# A two-helix minibinder against bacterial inosine-5'-monophosphate dehydrogenase

The starting design is a 70-residue minibinder that lays two helices across a mostly helical surface of bacterial inosine-5'-monophosphate dehydrogenase, an enzyme of guanine nucleotide synthesis.

Target sequence: MKVADLMQTKLTTVDPEAPVAEAVQALAESHISALPVVDGRGRLVGVISTTDILTAAAETEDAGARERLFADTMVKEIMTPKPLTIAPDAEVKEAAQQMLYAEVHRLFVEEGGQLVGVISQSDIVRAVALAKI

Starting binder: SEIIRRQRRILDAMRKIEEQQFRQAVELVGVMVPDSDGGADKRRLIARLRRDFERRMRLIDKVMDQLAAQ

Modelled complex:
């Protein structure tokens, strides 16, 4: 079973120069914990997560200061650069091992320097359940 | 205010996301990690996942407490 067989291809992304507020809204609306950061040429340049945002938010002292931080800070300033990636023709077992070893909930699927999908722990668990193990 | 209410809704959403992700991570360990050594490896990994989850929940709680004090 290949990563391409389970990956999601409809992706929400965020630009590295977008304000953090845009990422906060997208994470909350999509009920996901991390967004791929993709530049204007389609290249994956980072990941911004709820942990990145909460870490920055915890350094503020009131809601007003927090709103200003989210409006004035670019995604690239708090994102994690060089996110873990995997090829679409890689085995799902390899993807699962990478997620567990690196303690990440998802891997971004790259082909030819372009983001083509995302595979998550829930995708793998769902596939195992459907195979009637 | 509207700012405080919006931020509370965002923090509540983040809490739910973290809870779901922790459950999924534990489930993935159960299906992908063998029961070698009487399951000791599995228990150690789950314990690490739980500590990371609890740390992130405390971070959410810290920001939530700041909002409640306003």
């Amino acid at each position: 079973m290949k990563v391409a067989d389970l990956m999601q291809t409809k992706l929400t992304t965020v630009d590295p120069e977008a304000p953090v507020a845009e990422a906060v809204q997208a994470l909350a609306e999509s009920h996901i914990s991390a967004l791929p950061v993709v530049d204007g040429r389609g290249r994956l340049v980072g990941v911004i997560s709820t942990t990145d945002i909460l870490t920055a938010a915890a350094e503020t002292e009131d809601a007003g200061a927090r709103e200003r931080l989210f409006a004035d800070t670019m995604v690239k300033e708090i994102m994690t650069p060089k996110p873990l990636t995997i090829a679409p023709d890689a085995e799902v077992k390899e993807a699962a091992q990478q997620m567990l070893y690196a303690e990440v909930h998802r891997l971004f699927v790259e082909e030819g320097g372009q983001l083509v999908g995302v595979i998550s722990q829930s995708d793998i668990v769902r596939a195992v359940a459907l195979a009637k193990i | 205010s509207e700012i405080i209410r919006r931020q509370r809704r965002i923090l509540d959403a983040m809490r739910k996301i973290e809870e779901q992700q922790f459950r999924q991570a534990v489930e993935l360990v159960g299906v992908m990690v063998p029961d070698s050594d009487g399951g000791a490896d599995k228990r150690r990994l789950i314990a690490r996942l739980r500590r990371d989850f609890e740390r992130r929940m405390r971070l959410i709680d810290k920001v939530m407490d700041q909002l409640a004090a306003q």

Binder helix 1 runs from target A63 and E67, past target T50, L54 and the H31–S33 loop, to a nonpolar patch around target L100, I124 and V125. Helix 2 returns alongside it, passing target E103, L54 and A58.

All structures and outcomes here are predictions from a structural model and have not been verified by measurement. Each mutant is built on the best design so far, called the template, and compared with it. Swaps always refer to the binder.

## Mutant 1: M32D/L59W

M32D/L59W in the binder is expected to lower affinity for the target sharply. In the template, binder M32 rests against target K93 and A96, and binder L59 against target L54. The mutant cannot be placed reliably, so its contacts are unknown. Aspartate puts a charge near a largely nonpolar patch, and tryptophan needs much more room than leucine. Either could be responsible, and neither is kept.

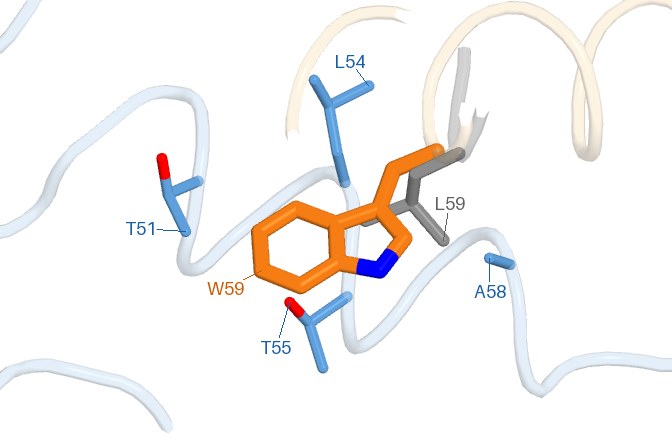
Binder swap L59W near target T51, L54, T55 and A58, with the old side chain in gray, the new one in orange and target residues in blue. The close-ups each come from a single predicted structure, whose polar contacts are dashed; only those that persist from model to model count as bonds in the text.

## Mutant 2: M14A

In the computational screen, M14A is predicted to weaken binding severely. Binder M14 reaches target T50 and L54, whereas the alanine mutant has no dependable bound structure. A lone methyl group probably leaves a gap where methionine covers nonpolar surface. The template keeps M14.

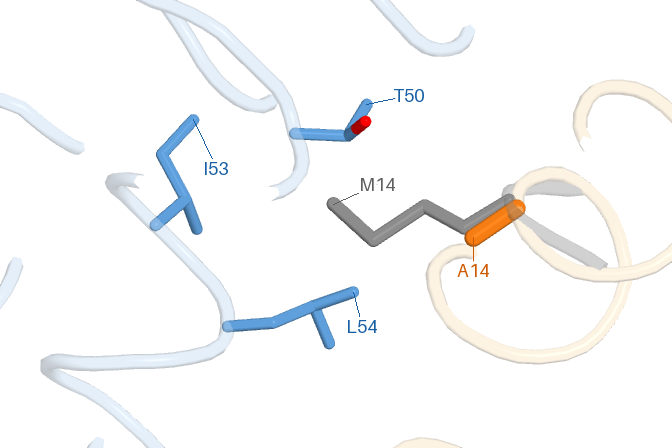
M14A, laid onto the template's pose, with target T50, I53 and L54.

## Mutant 3: I17H

Once I17H is in the sequence, predicted affinity is far lower. Binder I17 lies against the target loop of H31, I32 and S33, and with histidine the model finds no convincing complex. A flat, polar ring may be a poor substitute for a branched hydrocarbon against this loop. I17 stays.

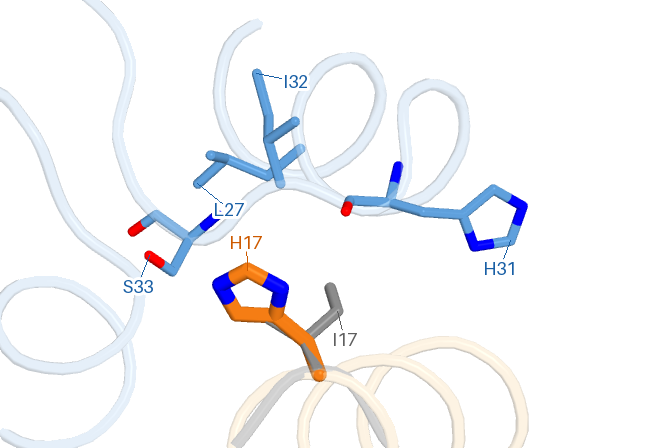
I17H, laid onto the template's pose, with target L27, H31, I32 and S33.

## Mutant 4: R48L

R48L is expected to leave affinity about intact. Binder R48 forms a salt bridge with target E103, which leucine only grazes. Elsewhere, binder Q66 gains contact with target E61, while the binder A25 backbone loses its hydrogen bond to target Q121 and some packing around target R66 goes. The salt bridge appears dispensable, but removing it brings no gain, so R48 stays.

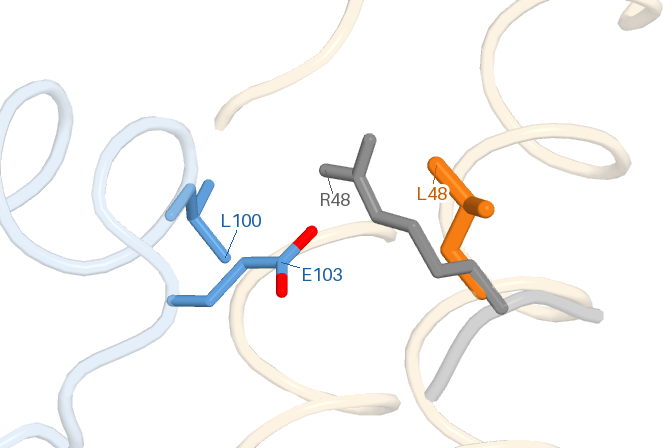
R48L with target L100 and E103.

## Mutant 5: R6H

The screen predicts that R6H weakens binding. Binder R6 makes a salt bridge with target E67; histidine gives this up and just brushes target Q25. Being shorter and mostly neutral, it probably cannot stand in for arginine opposite the carboxylate. This charge pair seems to matter more than the one at binder R48, and R6 is retained.

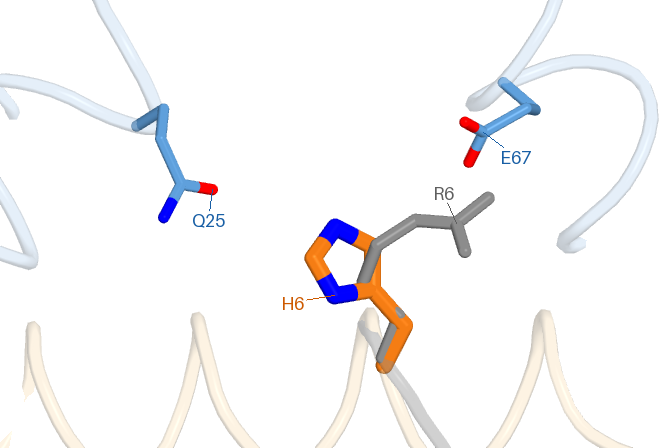
R6H with target Q25 and E67.

## Mutant 6: E18D/Q21F

With E18D/Q21F in the sequence, computed affinity falls steeply. In the template, binder E18 hydrogen-bonds to target T50, while binder Q21 hydrogen-bonds to target S33 and touches target H105. The mutant's placement is too uncertain to interpret. Aspartate may be too short to reach its partner, and the phenylalanine side chain cannot replace glutamine's hydrogen bond, but these effects cannot be separated. Both swaps are dropped.

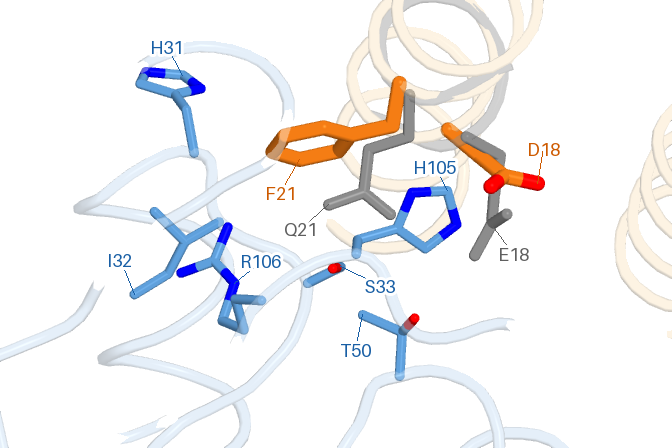
E18D/Q21F, laid onto the template's pose, with target H31, I32, S33, T50, H105 and R106.

## Mutant 7: M14T/Q21S

M14T/Q21S is expected to lower affinity for the target. Binder T14 still meets target T50 but no longer reaches L54. Binder S21 stays against target H105 but lacks the hydrogen bond to S33, and the binder A25 backbone lets go of target Q121. Both new side chains are shorter, so lost reach is a plausible cause at either position. The template is unchanged.

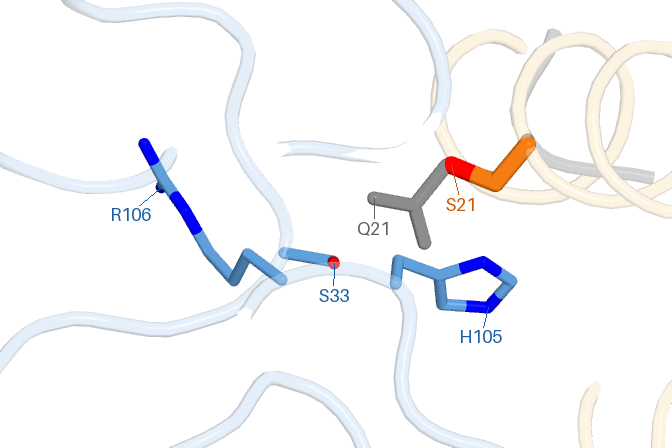
Q21S with target S33, H105 and R106.

## Mutant 8: Q21Y/V63E

In the screen, Q21Y/V63E is predicted to weaken binding greatly. No trustworthy complex emerges. Tyrosine may crowd the space that binder Q21 occupies beside target S33 and H105. Binder V63 sits against target A57, A58 and R66, where glutamate could partly bury a charge despite the nearby arginine. Both mutants with a ring at binder position 21 fare badly, but each carries another swap, so the blame is uncertain. Neither swap is carried forward.

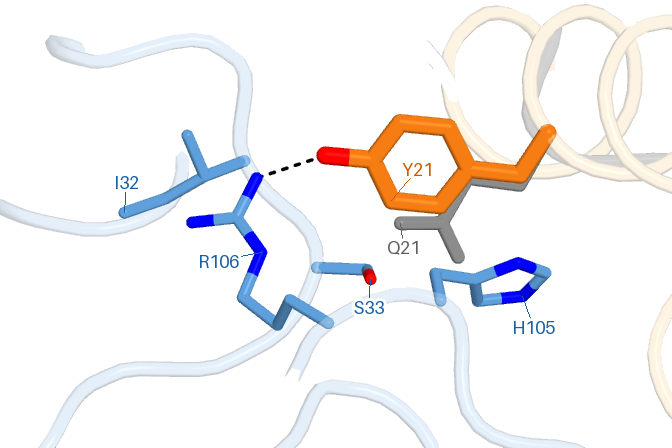
Q21Y with target I32, S33, H105 and R106.

## Mutant 9: L59W

Once L59W alone is in the sequence, modelled affinity is much lower. Binder L59 leans on target L54, and with tryptophan there is again no reliable arrangement of the complex. The indole is probably too bulky to fit against this target helix. This swap could account for mutant 1 by itself, which leaves the effect of M32D unknown. L59 stays.

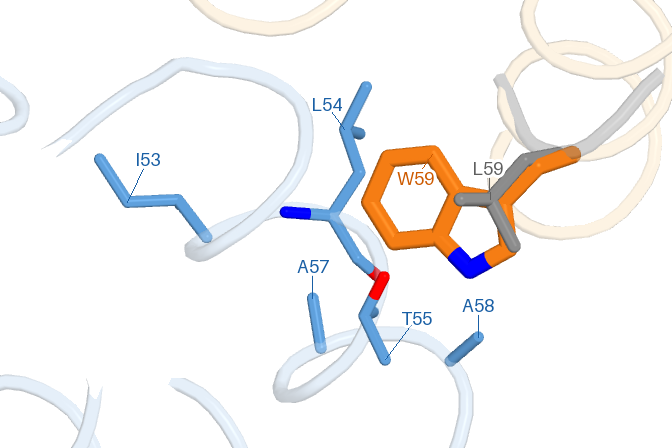
L59W, laid onto the template's pose, with target I53, L54, T55, A57 and A58.

## Mutant 10: V29L

V29L is expected to leave affinity essentially as it is. Binder V29 contacts target L100. Leucine only skims that residue, while binder M32 comes into contact with it. One nonpolar contact appears to compensate for the other, and the template keeps V29.

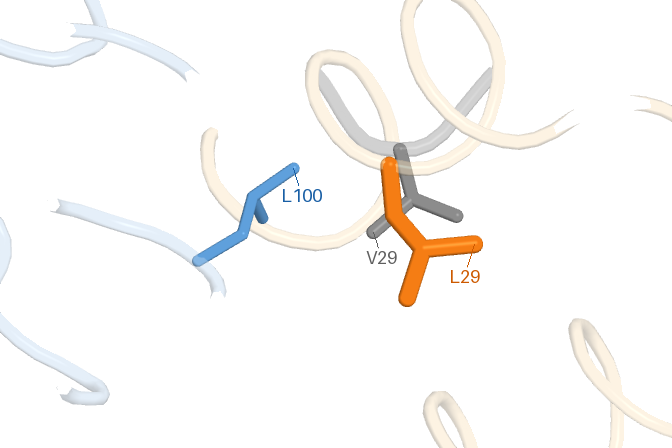
V29L with target L100.

## Mutant 11: Q24E

The screen predicts that Q24E strengthens binding. Binder Q24 simply rests against target S122. Glutamate keeps that contact and adds hydrogen bonds to target H105 and S122. The two side chains are nearly the same shape, but a carboxylate is a stronger acceptor than an amide, which likely suits the histidine and serine donors. Q24E enters the template.

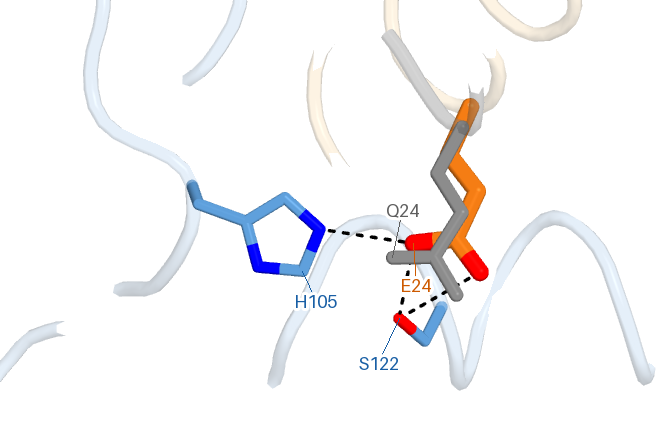
Q24E with target H105 and S122.

## Mutant 12: M14F

With M14F in the sequence, predicted affinity is higher. Phenylalanine preserves methionine's contacts with target T50 and L54 and extends to target A28, which binder A13 now also meets. Together with the losses for the alanine and threonine mutants, this suggests a hydrophobic hollow that rewards being filled. The template now carries M14F/Q24E.

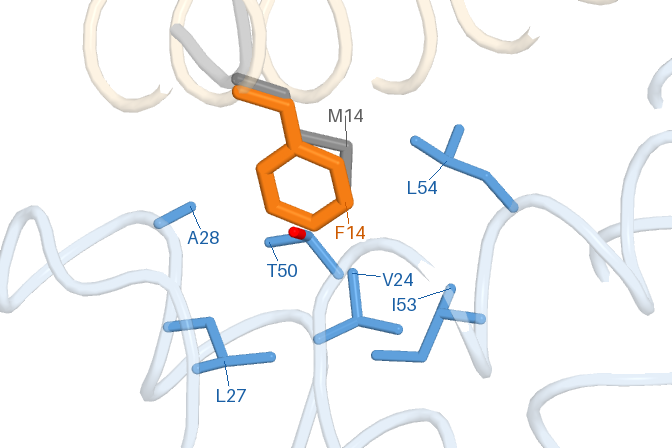
M14F with target V24, L27, A28, T50, I53 and L54.

## Mutant 13: V63I

V63I is expected to leave affinity roughly unchanged. Isoleucine retains valine's contacts with target A57 and A58 but not R66. Binder F14 picks up target L27 and I53, and binder M32 picks up target L100, while binder L45, R48 and L59 lose contacts with target L100, Y101 and T55, respectively. The gains and losses seem to cancel, so V63 stays.

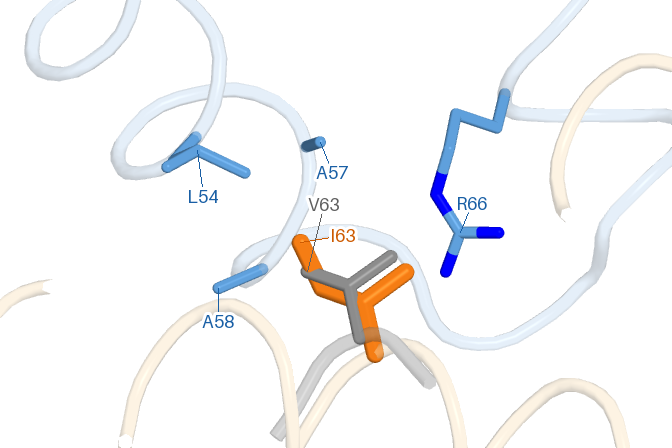
V63I with target L54, A57, A58 and R66.

## Mutant 14: L28F/R56A

In the screen, L28F/R56A is predicted to strengthen binding. Binder L28 sits among target A96, L100, Q121, I124 and V125; phenylalanine keeps these neighbours and also reaches target M99. Binder position 56 is marginal either way, with arginine grazing target T51 and alanine grazing target L54.

Elsewhere, binder F14 gains target V24, L27 and I53, while binder E24 loses its hydrogen bonds to target H105 and S122 and its packing against that histidine. Fuller nonpolar packing plausibly outweighs these losses, though neither swap is tested alone and the credit cannot be assigned. Both enter the template.

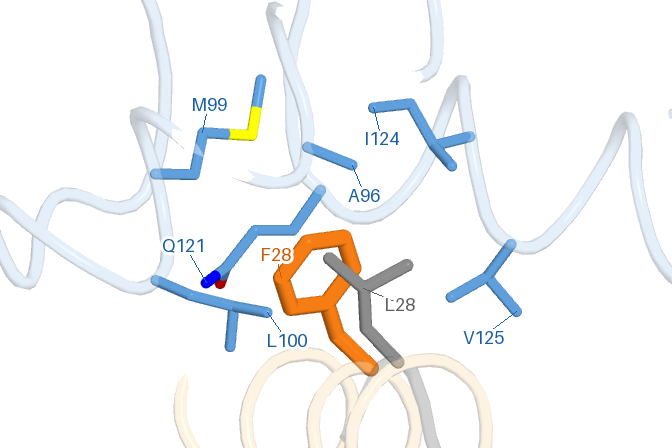
L28F with target A96, M99, L100, Q121, I124 and V125.

## Mutant 15: K62M

Once K62M is in the sequence, computed affinity is about the same. Binder K62 lies along target A58 and hydrogen-bonds to its backbone. Methionine keeps only the packing, which suggests that the hydrogen bond adds little, perhaps because water competes for it. K62 stays.

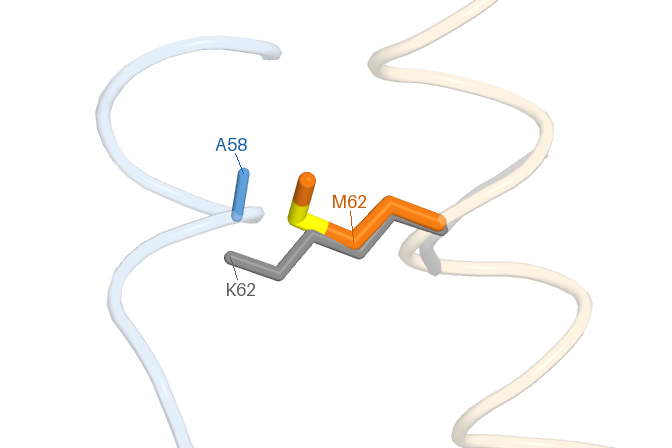
K62M with target A58.

## Mutant 16: M32L

M32L is expected to leave affinity more or less intact. In the current template, binder M32 touches target I124, whereas leucine touches target A96. This looks like an even trade within one nonpolar patch, and M32 is kept.

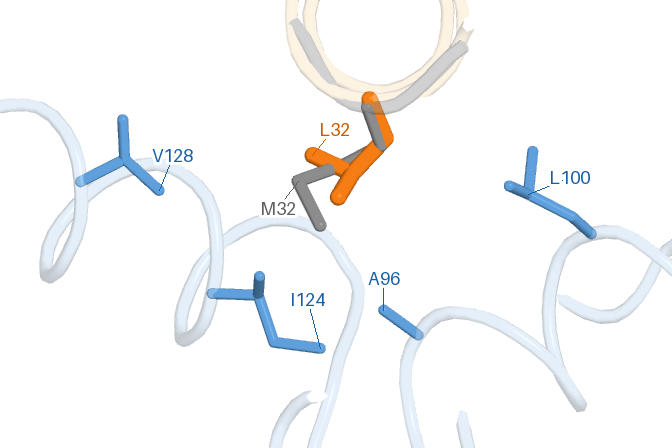
M32L with target A96, L100, I124 and V128.

## The resulting design

The best design overall is mutant 14, which carries M14F/Q24E/L28F/R56A. It is predicted to bind far better than the starting design, and its interface is modelled with confidence.

Final binder: SEIIRRQRRILDAFRKIEEQQFREAVEFVGVMVPDSDGGADKRRLIARLRRDFERAMRLIDKVMDQLAAQ

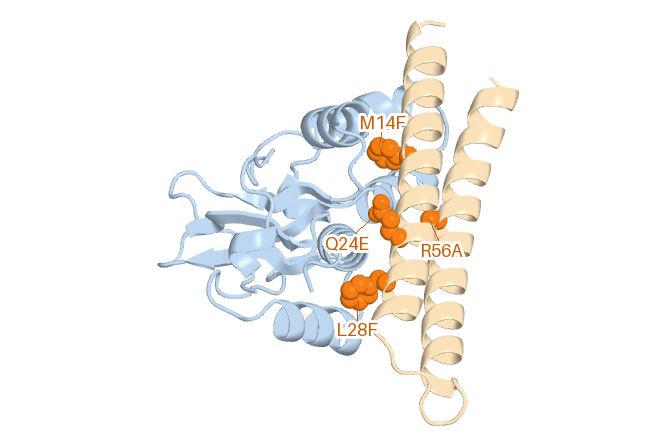
The whole final complex, with the target in pale blue, the binder in pale orange and the side chains that differ from the start as orange spheres.

## What this target wants from a binder

The predictions favor large hydrophobic side chains at two sites on binder helix 1. Phenylalanine at position 14 fills the hollow lined by target V24, L27, A28, T50, I53 and L54. Phenylalanine at position 28, tested only alongside R56A, covers the patch around target M99, L100 and I124.

Between them, the favored binder has a branched nonpolar residue at 17 and polar side chains at 18 and 21 long enough to reach target T50 and S33, though the evidence for 18 and 21 comes from double swaps. Glutamate is preferred to glutamine at binder position 24, even if its hydrogen bonds do not persist in the final model. Arginine suits binder position 6, opposite target E67, and leucine suits binder position 59, against target L54.

Binder positions 29, 32, 48, 62 and 63 tolerate the nonpolar replacements tried, without predicted gain. The predictions argue against a small residue at 14, histidine at 6 or 17, and tryptophan at 59. Less certainly, they disfavor shortening 18 or 21, a ring at 21, and an acid at 63. Added bulk appears to help only where the target has room for it.